Mutations in a minibinder against the SUF system NifU family Fe-S cluster assembly protein

Target, SUF system NifU family Fe-S cluster assembly protein: MNTDQRALYEEVILEHNRHPRHYPKNPRGSTHHAHGFNPLCNDEIQVHLKVANDSIEDIGFEGAGCAICMASASMMAEAVHGKPLDEVERLFHRVHNMLAENAPAEGVGKLRVLEGVHEFPMRVKCATLPWHVLQAALEQNSETVCTEGPSPFCPQPSQPADETTSHSTKPASGQVAG

Starting binder: QMTIEEMIEYLKKVLKMSDEEYLKEYEKAKNSDDSDILLIMVIFAGGMGANMVKVGKEDHKQLLKILKKELKEQN

All structures and effects on binding here are computed predictions, not laboratory measurements.

1. Introduced into the starting binder, A to Y at position 45 and Q to K at position 62 are a predicted setback for binding. Originally, the loop backbone at A45 hydrogen-bonds to target R123, while Q62 in helix 4 bonds to the backbone of target E119 and rests against target F120. The variant cannot be placed reliably, so crowding by tyrosine and a poor fit for lysine are only possibilities. Neither is kept.

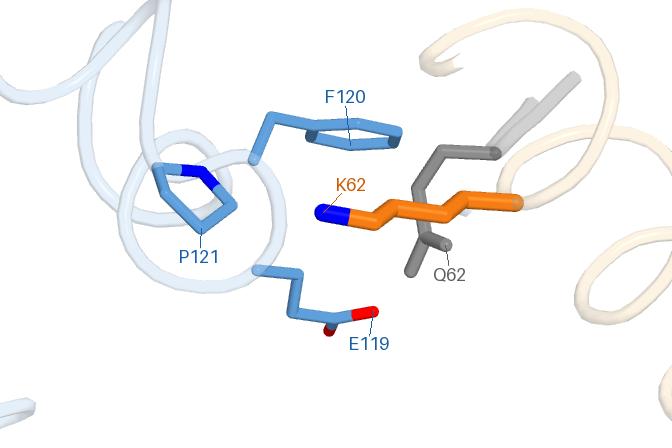
Q to K at binder position 62 near target E119, F120 and P121, with the old side chain gray, the new one orange and target residues blue. Throughout, dashed lines are the polar contacts of just the one model drawn; the discussion ignores those that don't recur across predictions.

2. The binder is altered by L to D at position 39 and I to P at position 43, both in helix 3. Its predicted grip loosens. L39 lies against target R6, Y9 and E10, whereas aspartate keeps only R6, forming a salt bridge. I43 covers target Y9, I13, L14 and I68, whereas proline makes no lasting contact, and the binder shifts. Lost hydrophobic packing and a proline-distorted helix probably outweigh the new charge pair. Both mutations are dropped.

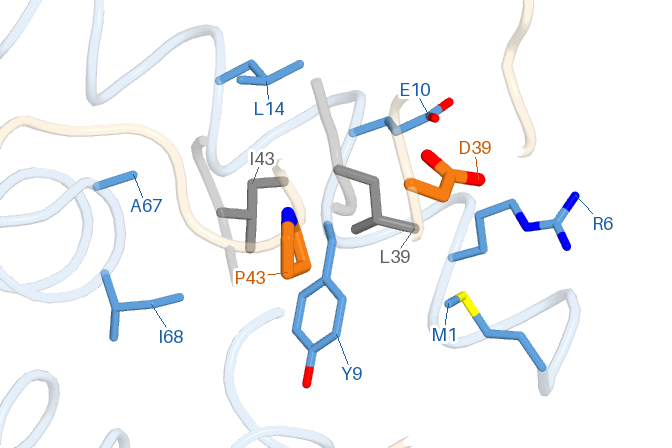
L to D at binder position 39 and I to P at position 43, with target R6, Y9, E10, L14 and I68.

3. With I to V at position 43 and G to L at position 47, binding is expected to decrease relative to the best design so far. Valine offers less side chain to the hydrophobic patch under I43, and leucine adds bulk where loop residue G47 grazes target C41, C66 and R123. Either could be responsible, but no dependable arrangement of the complex emerges. The starting design stays.

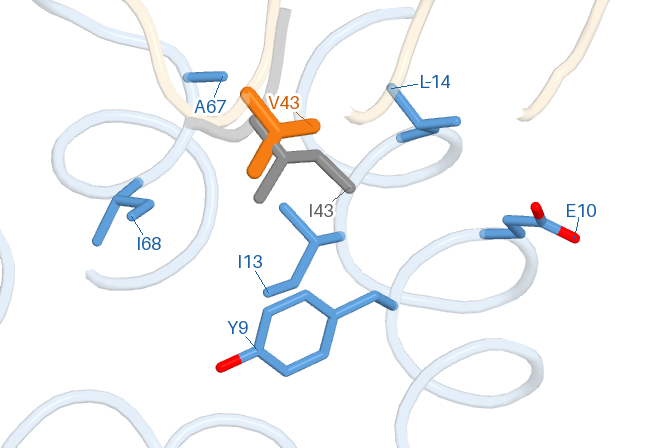
I to V at binder position 43, with target Y9, I13, L14 and I68.

4. Together, V to D at position 42 and L to M at position 63 are neutral for predicted binding. In helix 4, methionine meets target F120 as leucine does. In helix 3, V42 only brushes target N17 and A67, so aspartate has little to forfeit. Elsewhere, binder F44 gains target R123, while helix 3 loses some contact with target E10 and L14. These changes may balance out, and the pair is not adopted.

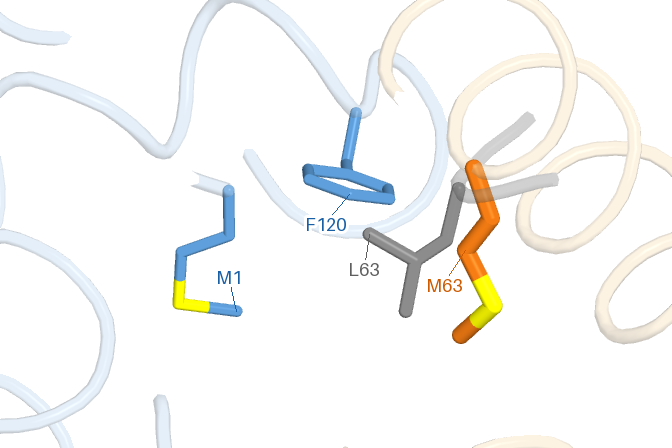
L to M at binder position 63, with target M1 and F120.

5. The binder receives M to F at position 7 and S to G at position 35. Its modelled grip stays about as it was. Phenylalanine in helix 1 takes over methionine's contact with target R6. Glycine in helix 3 gives up serine's hydrogen bond to target E10, which suggests that this bond matters little, unless phenylalanine compensates. Neither is carried forward.

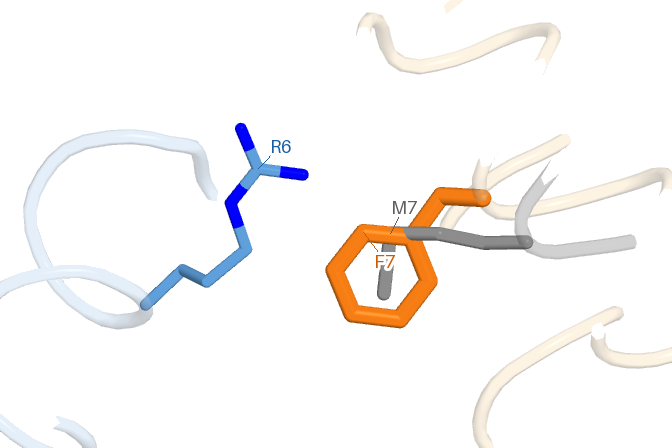
M to F at binder position 7, with target R6.

6. Once S to V at position 35 and M to K at position 48 are made, binding is expected to stay level with the best design so far. Valine touches target E10 without hydrogen-bonding to it. The loop residue M48 bonds through its backbone to target C41 and N42 and lies against target N42 and G65, while lysine merely skims C41 and N42. Binder L39 and F44 also leave target Y9. The contacts do not explain why these losses are tolerated. The starting design remains.

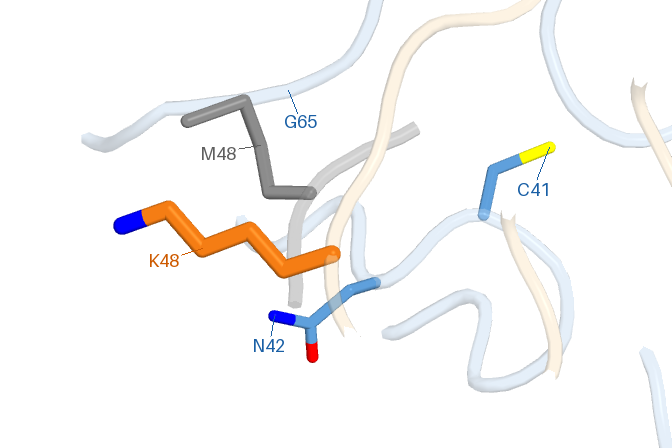
M to K at binder position 48, with target C41, N42 and G65.

7. In this binder, Q to K at position 1 and S to W at position 35 are a large predicted setback. The terminal Q1 hardly reaches target R6 and E10. Losing the bond from S35 to target E10 seems an insufficient cause, since the glycine and valine variants tolerate it. Tryptophan's bulk is a likelier one, though the complex is too uncertain to show a clash and lysine may contribute. Both are discarded.

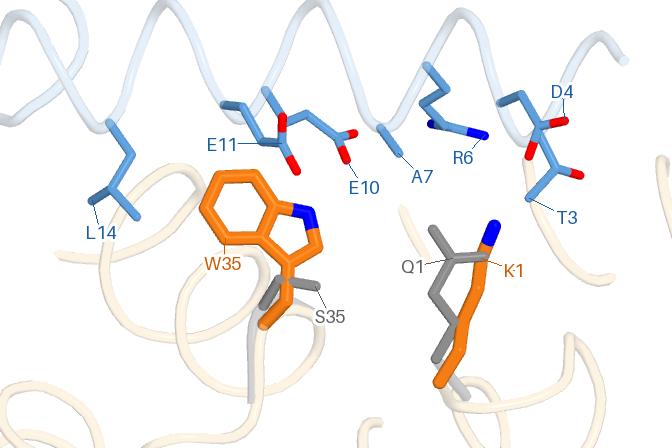
S to W at binder position 35 and Q to K at position 1, with target T3, R6, E10 and L14.

8. Helix 4 is altered by Q to F at position 62 and E to W at position 70. The binder's predicted grip is greatly loosened. Phenylalanine cannot reproduce glutamine's side-chain hydrogen bond to the backbone of target E119, and tryptophan puts a large ring where E70 lightly touches target M1 and N2. Without a trustworthy placement of the variant, either explanation is tentative. Neither mutation is retained.

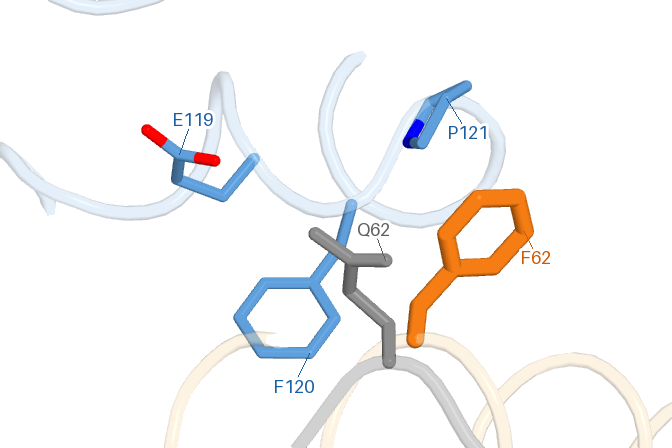
Q to F at binder position 62, with target E119, F120 and P121.

9. With F to Y at position 44 and D to T at position 59, binding is expected to increase over the best design so far. In the loop, F44 contacts target M1, Y9, I68 and F120. Tyrosine keeps F120, hydrogen-bonds to target E10 with its added hydroxyl, and bonds to target R123 through its backbone. In helix 4, threonine replaces aspartate's salt bridge to R123 with a hydrogen bond and stays against F120. Binder E70 gains a salt bridge to target R6, while binder M7 and S35 lose their contacts. Both new side chains combine a hydroxyl with nonpolar surface, which plausibly suits this charged and aromatic site. Neither is tested alone, and both are carried forward.

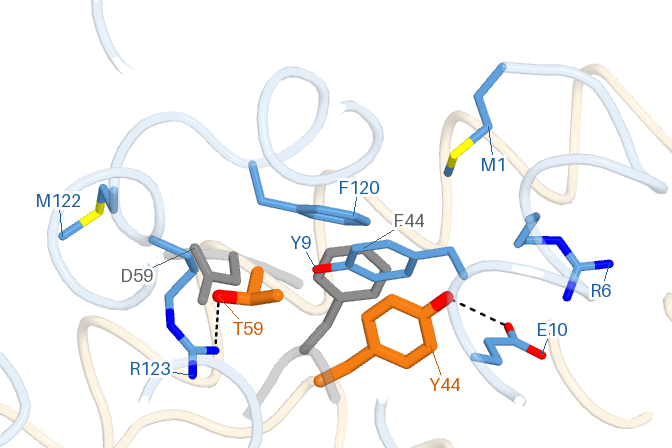
F to Y at binder position 44 and D to T at position 59, with target Y9, E10, F120 and R123.

10. Added to that design, L to I at position 39 and M to R at position 48 are a large improvement in predicted binding. Isoleucine keeps leucine's contact with target E10 but gives up target L14. Arginine preserves the backbone-to-backbone hydrogen bond with target C41 and adds a side-chain bond to the backbone of target N42. Its long side chain, rich in hydrogen-bond donors, may secure the two loops to each other. The earlier lysine variant hints that positive charge alone is insufficient, although its background differs. The credit cannot be divided, and both mutations join the best design so far.

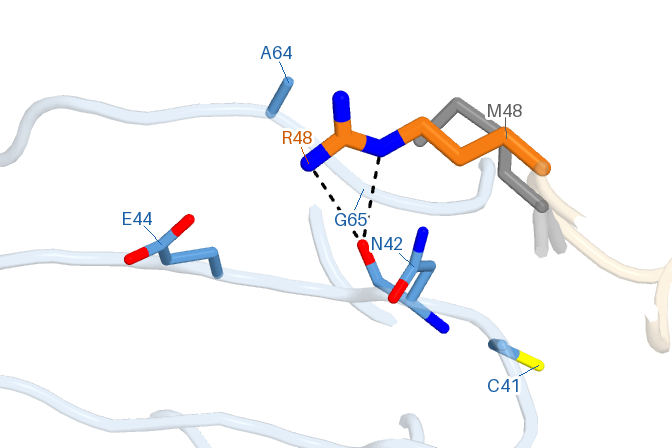
M to R at binder position 48, with target C41, N42, E44, A64 and G65.

11. The binder takes Y to F at position 22 and L to Q at position 38. Its computed grip weakens. Position 22 in helix 2 has no persistent target contact with either residue. In helix 3, glutamine trades leucine's packing against target L14 for a hydrogen bond to target R18, perhaps a poor exchange because water competes for such bonds. Binder R48 gains contacts, and a backbone bond to target R123 passes from binder A45 to G46. The pair is set aside.

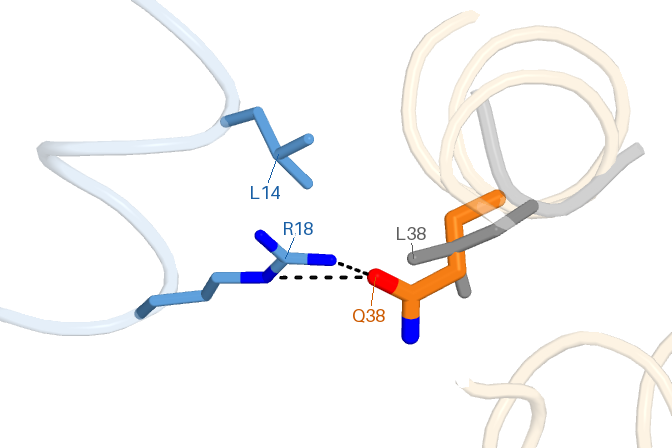
L to Q at binder position 38, with target L14 and R18.

12. When L to Q at position 38 is paired with G to T at position 47, binding is expected to fall below the best design so far. Glutamine again exchanges target L14 for R18, while threonine settles against target C41, which glycine only grazes. Binder A45 loses its bond to target R123, and binder L67 leaves target R6. Two setbacks sharing glutamine suggest that position 38 prefers a hydrophobic residue, though neither isolates it. Both mutations are dropped.

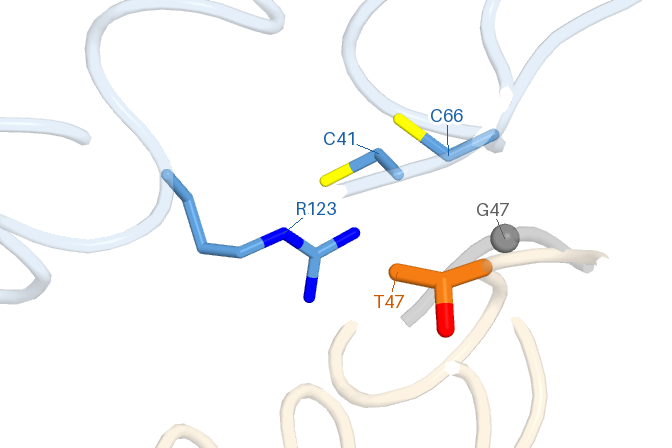
G to T at binder position 47, with target C41, C66 and R123.

13. Introduced together, N to K at position 31 and K to E at position 68 are a neutral change for predicted binding. These positions, in helices 2 and 4, make no sustained contact with the target before or after, which probably explains why their charges can change. Neither is adopted.

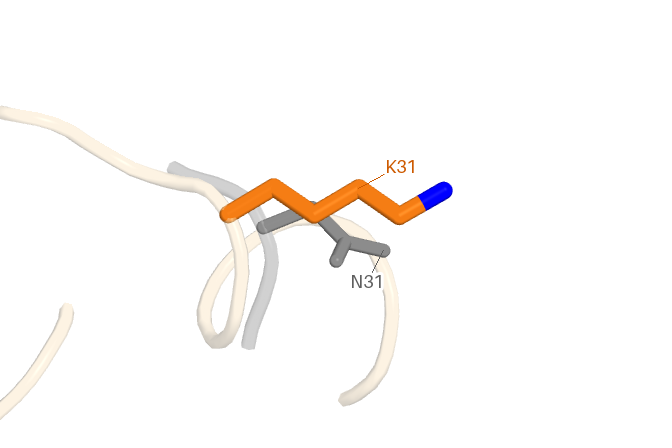
N to K at binder position 31, with no target residue near enough to draw.

14. The binder is altered by L to I at position 15 and G to T at position 47. Its predicted grip becomes much looser. Threonine again meets target C41, while binder V55 and L67 lose target R123 and R6, respectively. Neither residue at position 15 engages the target. Isoleucine, branched close to the backbone, might disturb how helix 1 fits within the binder, but the contacts do not account for so large a decline. The pair is discarded.

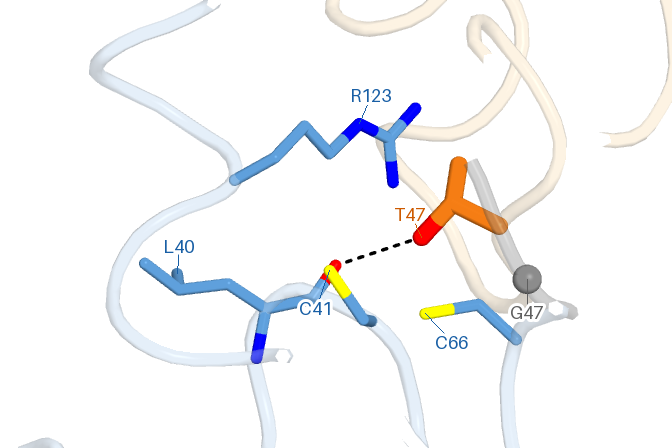
G to T at binder position 47, with target L40, C41, C66 and R123.

15. With A to G at position 45 and G to T at position 47, binding is expected to stay level with the best design so far. Glycine loses alanine's backbone bond to target R123, and threonine rests on target C41. Binder R48, N51 and L63 gain contacts with target G65, L40 and F120, respectively, possibly in compensation. Binder V55 and L67 lose the same contacts as in trial 14, which points toward position 15 as the problem there. Neither mutation is kept.

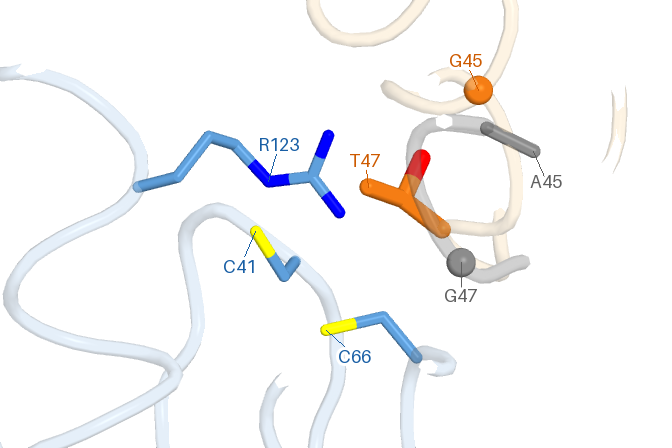
G to T at binder position 47 and A to G at position 45, with target C41, C66 and R123.

16. Placed in the binder's loop, G to T at position 47 and A to P at position 50 are neutral for modelled binding. Position 50 holds no steady contact either way. Unlike glycine, threonine now nestles against target C41, N42, G65 and C66, hydrogen-bonding to target D43 and the backbones of C41 and C66. Binder N51 also bonds to the backbone of target L40. The added contacts bring no clear gain, perhaps because burying polar groups or reshaping the loop has a cost. The best design so far is unchanged.

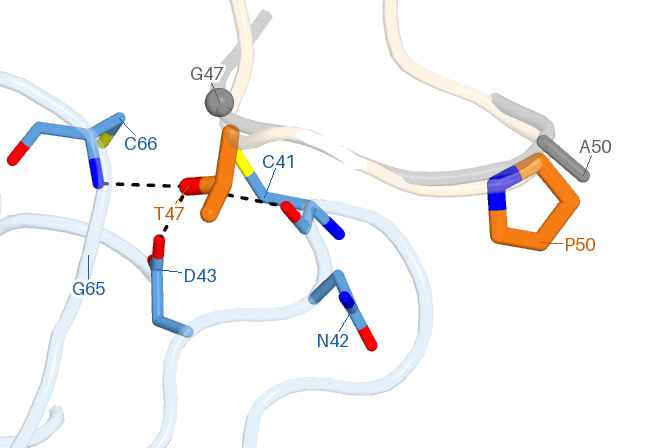
G to T at binder position 47 and A to P at position 50, with target C41, N42, D43, G65 and C66.

17. The binder receives Y to H at position 44 and T to A at position 59. Its predicted grip weakens sharply. Histidine preserves tyrosine's contacts with target Y9, E10, F120 and R123, including the hydrogen bonds. Alanine loses threonine's packing and hydrogen bond with R123 and scarcely reaches F120, and binder V55 also parts from R123. This suggests that position 59 is the main cause, although histidine's smaller, more polar ring may contribute. Neither is retained.

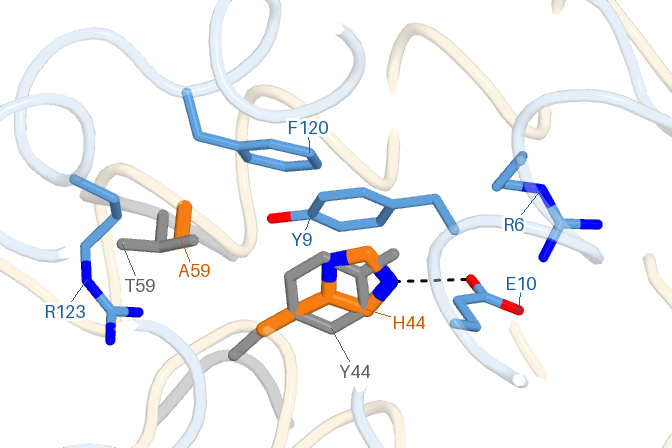
Y to H at binder position 44 and T to A at position 59, with target Y9, E10, F120 and R123.

The best design overall comes from trial 10 and carries L to I at position 39, F to Y at position 44, M to R at position 48 and D to T at position 59. It is predicted to bind far better than the starting design, and its interface is modelled with confidence.

Final binder: QMTIEEMIEYLKKVLKMSDEEYLKEYEKAKNSDDSDILIIMVIYAGGRGANMVKVGKETHKQLLKILKKELKEQN

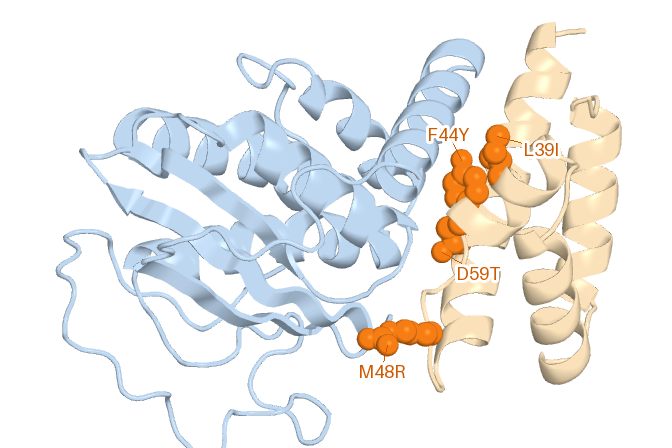
The whole final complex, with the target pale blue, the binder pale orange and the side chains that differ from the start as orange spheres.

Against this target, the predictions favor aliphatic side chains on binder helix 3, with L38 and I43 covering target L14, I43 also reaching target I13, and I39 lying against target E10. In the following loop they favor an aromatic hydrogen-bond donor, Y44, beside target Y9, E10 and F120, backbone bonds from positions 44 and 45 to target R123, and a long donor, R48, at target C41 and N42. On helix 4 they favor neutral polar residues that both pack and hydrogen-bond: T59 at target F120 and R123, and Q62 at target E119 and F120. Binder V55 and I66 add nonpolar contact around that patch, and binder E70 pairs with target R6.

Because the mutations come in pairs, each preference is an inference. The predictions disfavor variants that make helix 3's leucines polar, shorten I43 or replace it with proline, put bulky residues at positions 35, 45, 47 or 70, replace Q62, or trim position 59 to alanine. They also suggest caution at binder L15, despite its lack of target contact, and do not consistently reward extra hydrogen bonds, especially when hydrophobic packing is given up to make them.